# Substitutions in a minibinder against a DinB family protein

The target is a DinB family protein from Bacteroidota.

Target sequence: MNNNEQNNSMELTYLLKHQQDKNLDVISTILANNAFWKIFPPEDVEVLSWKVLIGLGHVVTLRFAVSRLREVNLAIERGAWGAFDTEAYSTYDYLQVWQEKAEK

Starting binder: SLEEELERLYNKGVSLFLRRVEEAIREGRWDELVEVEVPRPAGPDERGLYPVIVFTANRAEGLVIKMYPYSEEEYFEKAEELKRLV

Here is the predicted structure of the unmutated complex.
């Protein structure tokens, strides 16, 4: 599948870091109360990767139209509030870059 | 309502951040950090703290967004500060 929307899209990687004073049952309850699994990600947001850093939290990479930054950020912050401390960073796919470099 | 007002403020705060990033790029100042602190509409957590989202950007780091839990006093102080900017 070809990604033809680069002029209108952005990629962000969210770190959803486990709050250290809460066990996993408490985290799960908060996420359910916030409806996290229903509101995140918003419709038509592409999930490029979703991994768990065991002992630390979630690492979720999204791609979406730049115009939706407000919506996407609000959804994750509402869903994560009380359960995770959140950070997001601009990222890009380095795998292809590495493969091209390694072919020499 | 207060909740509706805070949601409108959040939207204006994100727009302010995006406008400042665009201006920095246009004026050749993209090497400097652009930062806007935006209260998120929420009630307090179990510690009595409220979420403030710090949006930052520059050429070297791209976009960085972090949530910080603030006291009620600090949260509403940030809300009033942002209202004066938007």
């Amino acid at each position: 599948m070809n990604n033809n929307e680069q002029n209108n899209s952005m990629e962000l990687t969210y770190l959803l870091k486990h709050q250290q004073d809460k066990n996993l049952d408490v985290i799960s309850t908060i996420l359910a109360n916030n409806a996290f699994w229903k509101i995140f990600p918003p419709e038509d947001v592409e999930v490029l990767s979703w991994k768990v850093l065991i002992g630390l939290g979630h690492v979720v990479t999204l791609r979406f139209a730049v115009s939706r930054l407000r919506e996407v950020n609000l959804a994750i912050e509402r869903g994560a509030w009380g359960a995770f401390d959140t950070e997001a960073y601009s990222t890009y796919d380095y795998l292809q870059v590495w493969q091209e470099k390694a072919e020499k | 309502s207060l909740e509706e007002e805070l949601e409108r403020l959040y939207n204006k705060g994100v727009s302010l951040f995006l406008r400042r990033v665009e201006e920095a790029i246009r004026e050749g100042r993209w090497d400097e950090l652009v930062e806007v602190e935006v209260p998120r509409p929420a009630g307090p957590d179990e510690r009595g703290l409220y979420p403030v989202i710090v949006f930052t950007a520059n050429r070297a780091e791209g976009l960085v967004i972090k949530m910080y839990p603030y006291s009620e006093e600090e949260y509403f102080e940030k809300a009033e500060e942002l209202k004066r900017l938007v």

All structures and binding effects here are computed rather than measured.

## Step 1: Leu63Ile

Q: Leu63, in the binder's third strand, touches target Leu12 and Leu69 and pairs its backbone with target Ser90. Is predicted binding diminished by Leu63Ile?

A: No, it is about the same, and the starting design stays. Isoleucine keeps the backbone pairing but leaves target Leu69, which binder Val14 now touches, perhaps in compensation.

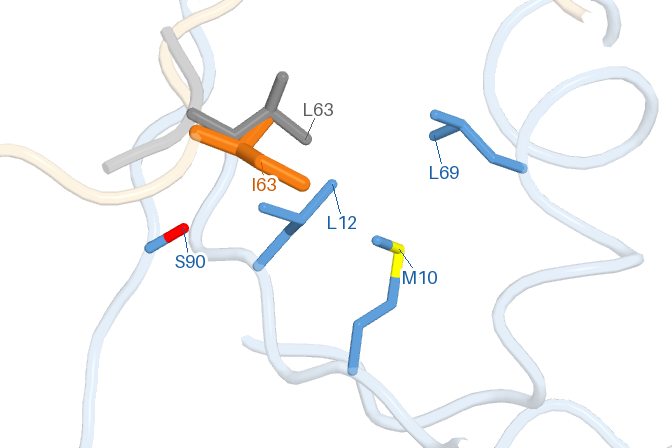
Leu63Ile, with the old side chain gray, the new one orange, and target Met10, Leu12, Leu69 and Ser90 blue. Throughout, dashed lines are the polar contacts of just the one model drawn; only those that persist from model to model count as bonds in the text.

## Step 2: Tyr10Leu

Q: Tyr10, in the binder's first helix, lies against target Arg70 and Leu74 and hydrogen-bonds to Asn73 and the Arg70 backbone. Is Tyr10Leu likely to harm binding?

A: Yes, the predicted harm is large, so tyrosine stays. The variant cannot be placed reliably on the target. Leucine probably lacks the reach and hydroxyl group this site favors.

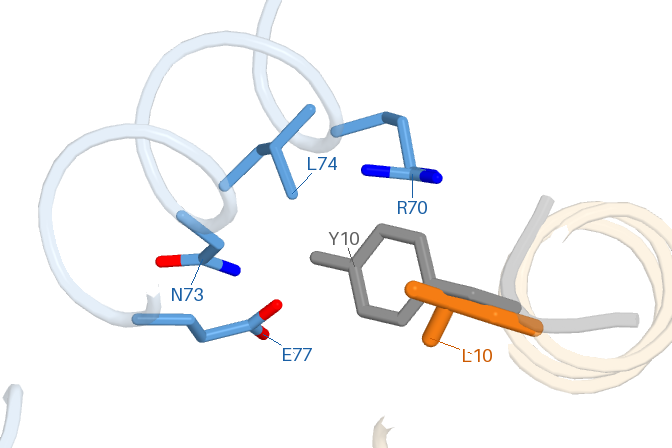
Tyr10Leu beside target Arg70, Asn73, Leu74 and Glu77.

## Step 3: Tyr50Met + Val64Gly + Ile65Val

Q: In the binder's strands, Tyr50 grazes target Trp81, Val64 touches target Tyr89, and Ile65 meets target Asn73 and Ala88. With all three substituted, is the binder expected to hold on as well?

A: No, far less well, and the set is dropped. No dependable complex emerges. Flexible glycine may loosen the pairing strand, though its effect is not isolated.

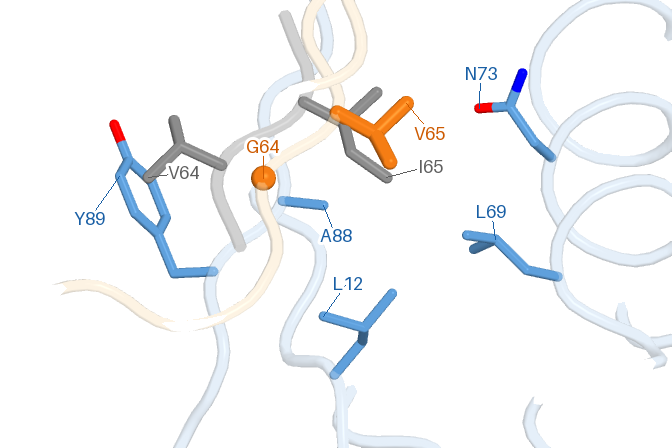
Ile65Val and Val64Gly near target Asn73, Ala88 and Tyr89.

## Step 4: Glu7Gln + Glu46Arg + Met67Leu

Q: The binder's helix residue Glu7 and loop residue Glu46 form salt bridges with target Arg78 and Lys22, respectively, while strand residue Met67 touches target Glu77 and Trp81. Imagine making these three substitutions. How would affinity compare?

A: Predicted affinity is lower, so none is kept. The binding geometry is uncertain, but removing two acidic salt-bridge partners may contribute.

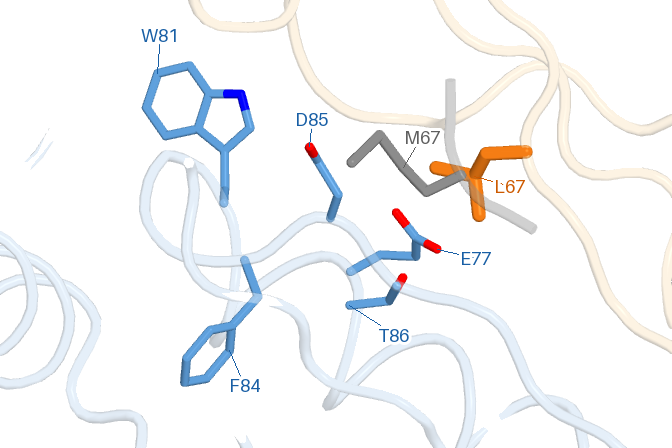
Met67Leu near target Glu77, Trp81 and Thr86.

## Step 5: Tyr50Gly + Leu63His + Lys66Met

Q: In the binder's strands, Tyr50 skims target Trp81, Leu63 meets target Leu12 and Leu69, and Lys66 rests on target Glu87. Is modelled binding diminished by this trio?

A: Yes, greatly, and it is discarded. No trustworthy arrangement is found. Polar histidine among leucines and glycine within a strand are both plausible causes.

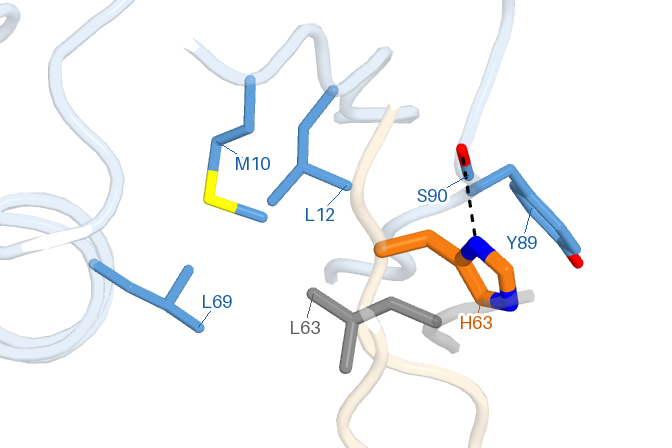
Leu63His among target Met10, Leu12 and Leu69.

## Step 6: Glu61Ser

Q: Binder Glu61, in the third strand, has no steady contact with the target. Is Glu61Ser likely to be harmful?

A: No, a large benefit is predicted, and this becomes the best design so far. Serine only brushes target Ser90, while binder Tyr10 gains contact with target Glu77 and binder Asn11 hydrogen-bonds to target Arg70. Shedding charge or bulk may help the binder settle, but the local contacts do not explain so large a gain.

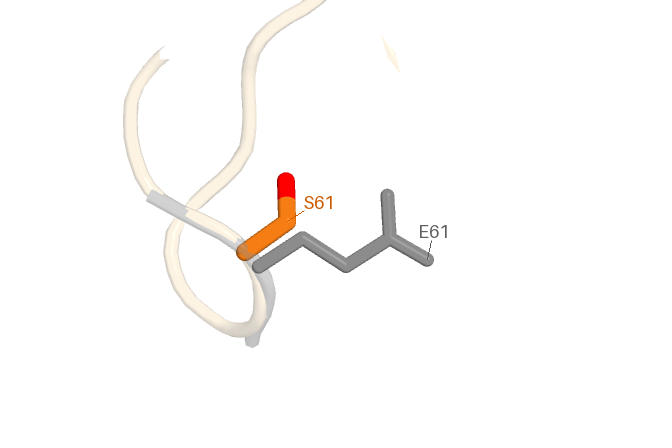
Glu61Ser, with no target residue near enough to draw.

## Step 7: Leu63Ile

Q: With Ser61 in place, binder Leu63 still touches target Leu12 and Leu69. Does the Leu63Ile variant hold on as well as the best design so far?

A: No, it is predicted to hold less well, and is set aside. Isoleucine trades target Leu69 for Met10, and binder Tyr10 and Arg40 lose interactions with target Glu77. Since this swap is neutral in step 1, its effect seems to depend on its surroundings.

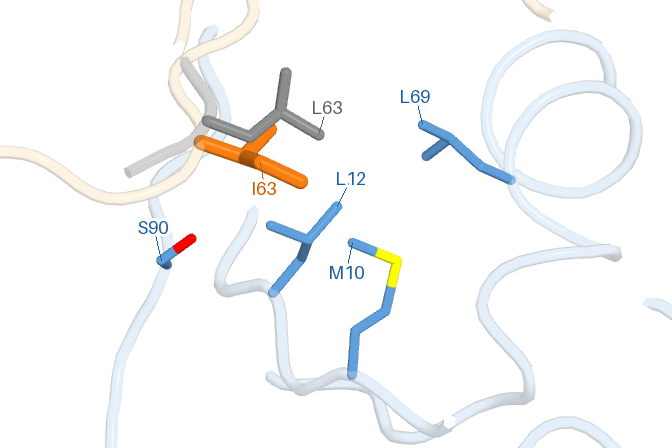
Leu63Ile beside target Met10, Leu12, Leu69 and Ser90.

## Step 8: Arg40Ala + Leu63Ile + Met67Thr

Q: Binder loop residue Arg40 forms a salt bridge with target Glu77 but sits near the target's like-charged Arg78. Binder Leu63 touches target Leu12 and Leu69, and binder Met67 touches target Glu77, Ala80 and Trp81. Imagine all three substituted. How would affinity compare?

A: Predicted affinity is much higher, making this the best design so far. Ala40 touches target Glu77, Ile63 meets target Met10 and Leu12, and Thr67 hydrogen-bonds to target Glu77 while retaining Trp81. Binder Glu7 also regains its bridge to target Arg78. Relieved repulsion and the new hydrogen bond may both help, but neither is tested alone.

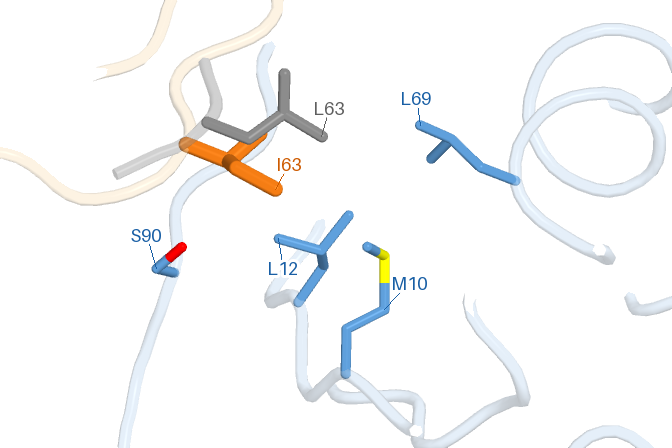
Leu63Ile with target Met10, Leu12, Leu69 and Ser90.

## Step 9: Leu49Phe

Q: Binder loop residue Leu49 hydrogen-bonds through its backbone to target Trp81. Is predicted binding diminished by Leu49Phe?

A: No, it is roughly unchanged, and leucine stays. The bond persists, probably because it does not involve the substituted side chain.

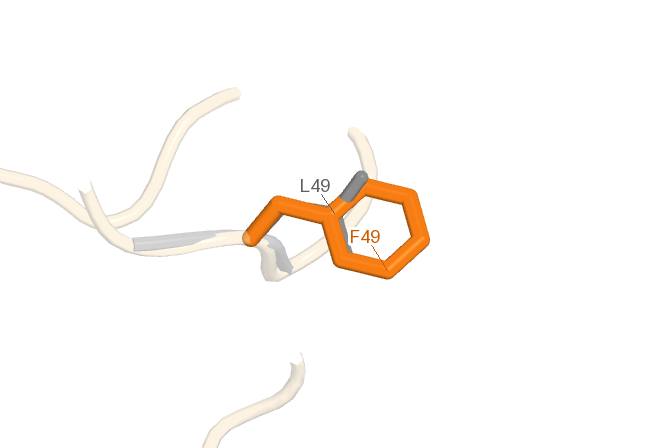
Leu49Phe, with no target residue near enough to draw.

## Step 10: Ala42Glu + Asp45Phe + Thr67Asn

Q: In the binder's loop, Ala42 touches target Glu77 and Arg78, and Asp45 grazes target Trp81 and Gly82. Binder Thr67 engages target Glu77, Trp81 and Thr86. Are these substitutions likely to be harmful?

A: Yes, predicted binding falls sharply, and they are dropped. Glu42 gains a salt bridge to target Arg78, but Phe45 finds no steady partner, and Asn67 keeps only the hydrogen bond to target Glu77. Lost packing and backbone pairing may outweigh the new bridge.

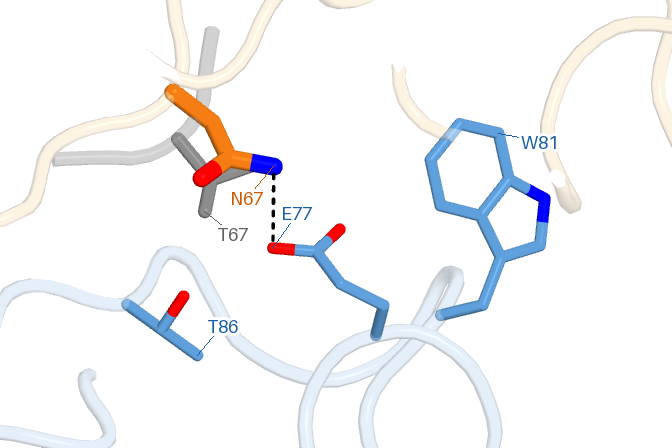
Thr67Asn beside target Glu77, Trp81 and Thr86.

## Step 11: Pro41Glu + Leu49Glu + Tyr68Met

Q: Binder loop residue Pro41 touches target Leu74 and bonds through its backbone to Arg78. Binder Leu49 bonds to target Trp81, which binder strand residue Tyr68 skims. Is the substituted variant expected to hold on as well?

A: Yes, about as well, though it is not adopted. Glu41 exchanges proline's contacts for a salt bridge with target Arg78, perhaps an even trade. The other two positions keep their contacts.

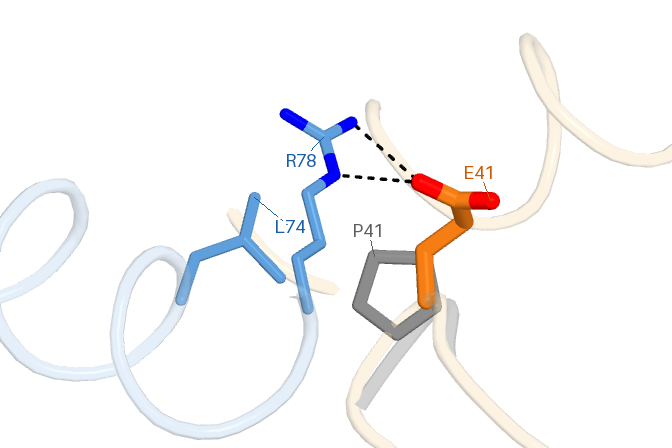
Pro41Glu near target Leu74 and Arg78.

## Step 12: Ile65Val

Q: Binder Ile65 rests against target Ala88 and pairs with its backbone. Imagine a binder differing only by Ile65Val. How would its affinity compare?

A: Computed affinity is comparable, and isoleucine stays. Valine, also branched and suited to strands, preserves both interactions, so the extra methyl group seems dispensable.

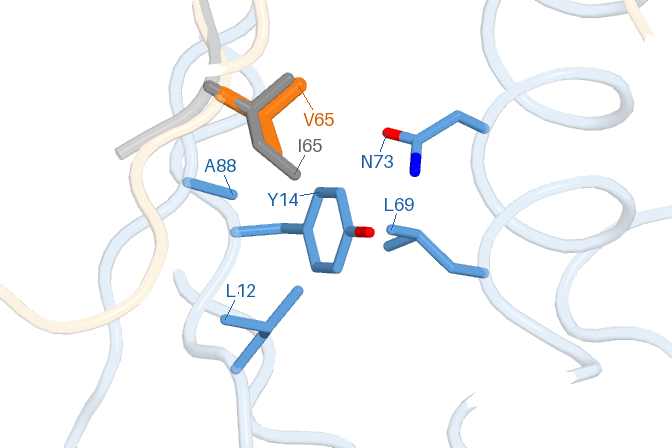
Ile65Val near target Leu69, Asn73 and Ala88.

## Step 13: Arg26Glu + Ala42Val + Ile63Leu

Q: Binder helix residue Arg26 has no steady target partner, Ala42 touches target Glu77 and Arg78, and binder Ile63 touches target Met10 and Leu12. Is predicted binding diminished in this variant?

A: No, it is similar, and the best design so far stands. Glu26 remains unengaged and Leu63 keeps isoleucine's partners. Val42 adds target Trp81, possibly offsetting a lost hydrogen bond between binder Pro41 and target Arg78.

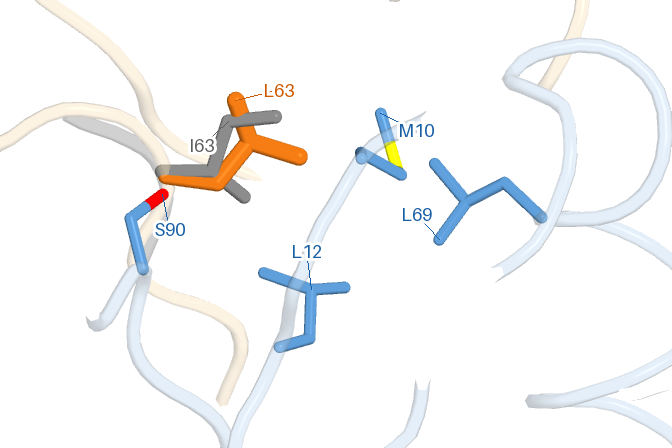
Ile63Leu beside target Met10, Leu12, Leu69 and Ser90.

## Step 14: Asp45Val

Q: Binder loop residue Asp45 lightly touches target Trp81 and Gly82. Is Asp45Val likely to harm binding?

A: Yes, harm is predicted, so aspartate stays. Valine settles against target Trp81, but binder Ala42, Phe55 and Ile63 lose contact with target Glu77, Leu69 and Met10, respectively. The local gain may shift the wider fit.

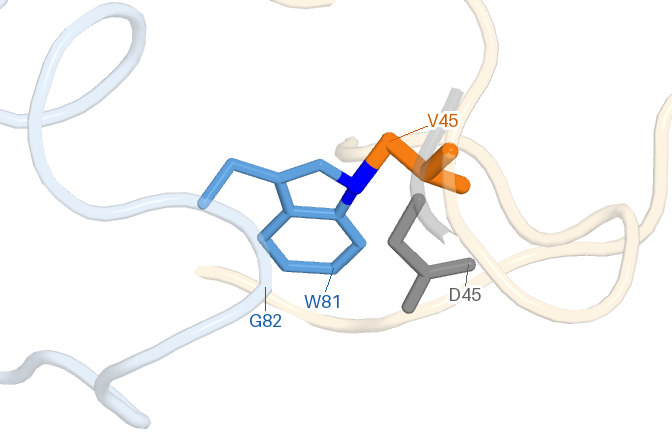
Asp45Val beside target Trp81 and Gly82.

## Step 15: Glu46His + Leu49Ile + Ile53Met

Q: Binder Glu46 bridges to target Lys22 near Asp21, binder Leu49 bonds to target Trp81, and Ile53, in the binder's second strand, touches target Glu77. Does the substituted variant hold on as well?

A: No, its modelled hold is weaker, and it is dropped. His46 loses the bridge, Ile49 keeps its bond, and Met53 adds target Asn73. Binder Phe17 and Phe55 also leave target Leu69, so lost attraction or lost packing could be responsible.

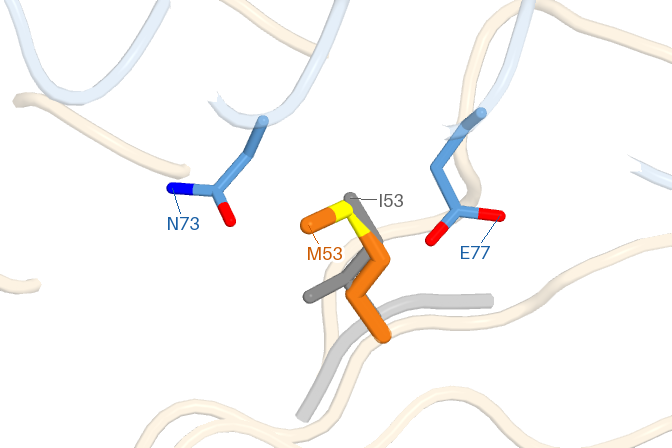
Ile53Met beside target Asn73 and Glu77.

## Step 16: Pro41Gln

Q: Binder Pro41 touches target Leu74 and hydrogen-bonds to Arg78. Imagine Pro41Gln alone. How would affinity compare?

A: Expected affinity is roughly unchanged, and proline stays. Glutamine adds a side-chain hydrogen bond to target Arg78 but gives up Leu74, and these effects may cancel.

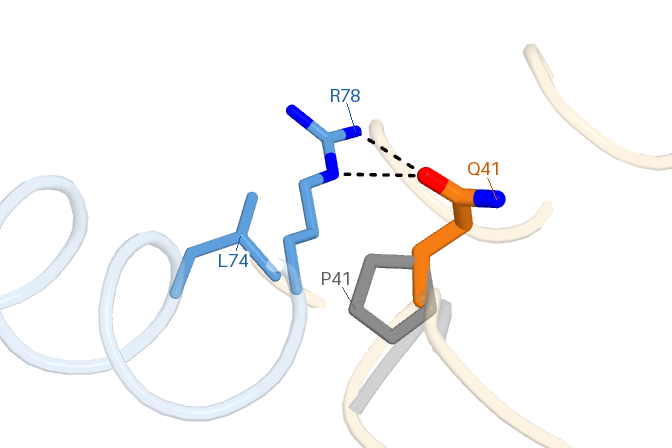
Pro41Gln near target Leu74 and Arg78.

## Step 17: Ile65Arg

Q: Binder Ile65 sits in the pairing strand against target Ala88. Is predicted binding diminished by Ile65Arg?

A: Yes, and isoleucine is retained. Arginine adds a hydrogen bond to target Asn73 and a salt bridge to Glu77, so its own contacts do not explain the decline. Stripping water from its charge may cost more than those bonds repay.

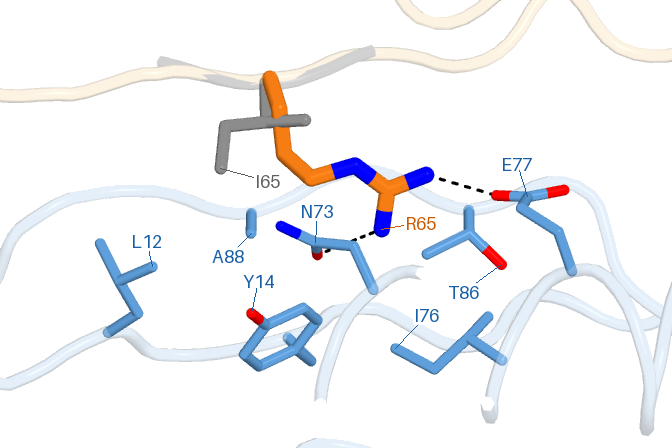
Ile65Arg among target Asn73, Glu77, Thr86 and Ala88.

## Step 18: Glu7Arg + Ser61Gln + Val64Arg

Q: Binder Glu7 bridges to target Arg78, Ser61 brushes target Ser90, and Val64 rests on target Tyr89. Are these substitutions likely to be harmful?

A: No, they are predicted to be neutral together, and are not kept. Arg7 touches target Leu74 but faces Arg78's like charge, while Gln61 and Arg64 keep the earlier contacts. A new bridge from binder Lys66 to target Glu87 may compensate.

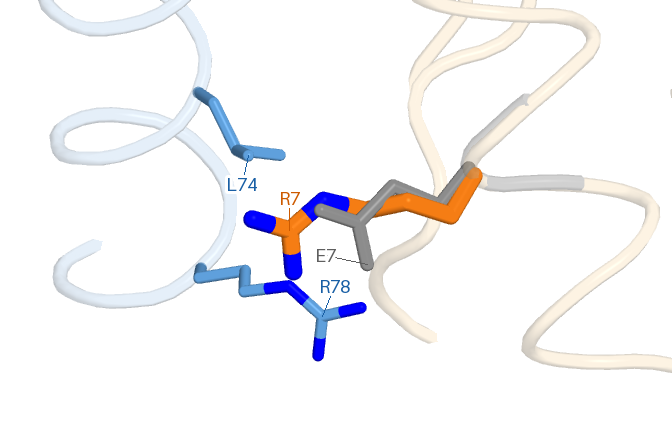
Glu7Arg near target Leu74 and Arg78.

## What the predictions favor

The best design overall carries Arg40Ala + Glu61Ser + Leu63Ile + Met67Thr and is predicted to bind far better than the start.

Final sequence: SLEEELERLYNKGVSLFLRRVEEAIREGRWDELVEVEVPAPAGPDERGLYPVIVFTANRASGIVIKTYPYSEEEYFEKAEELKRLV

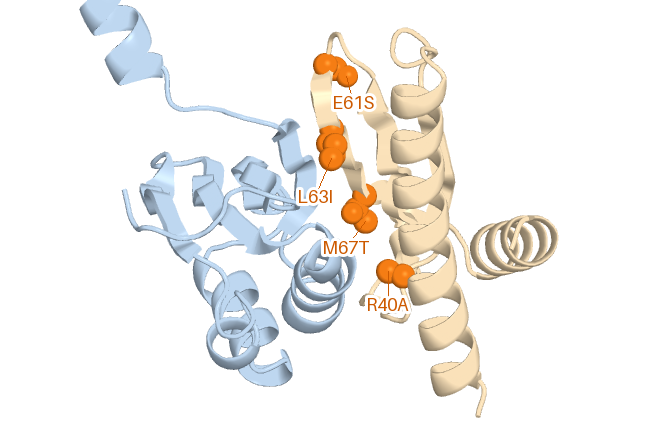
The final complex, with the target pale blue, the binder pale orange, and side chains that differ from the start as orange spheres.

The predictions favor a binder strand whose positions 63, 65 and 67 pair with the backbone of target Ser90, Ala88 and Thr86. Leucine or isoleucine suits 63, depending on context, and isoleucine or valine suits 65. In the binder's helix, Tyr10 is favored against target Arg70 and Leu74, while the binder's hydrophobic Val14, Phe17 and Leu18 join its strand residue Phe55 around target Leu69.

Serine is strongly preferred to glutamate at binder position 61. A small residue at 40 and threonine at 67, both beside target Glu77, are favored as part of a combination. Binder positions 41 and 49 tolerate variety.

The predictions argue against binder Leu10, Val45 and Arg65 and, less certainly, against glycine in the strands or losing Glu46. An added contact does not by itself improve predicted binding, especially when packing elsewhere is lost.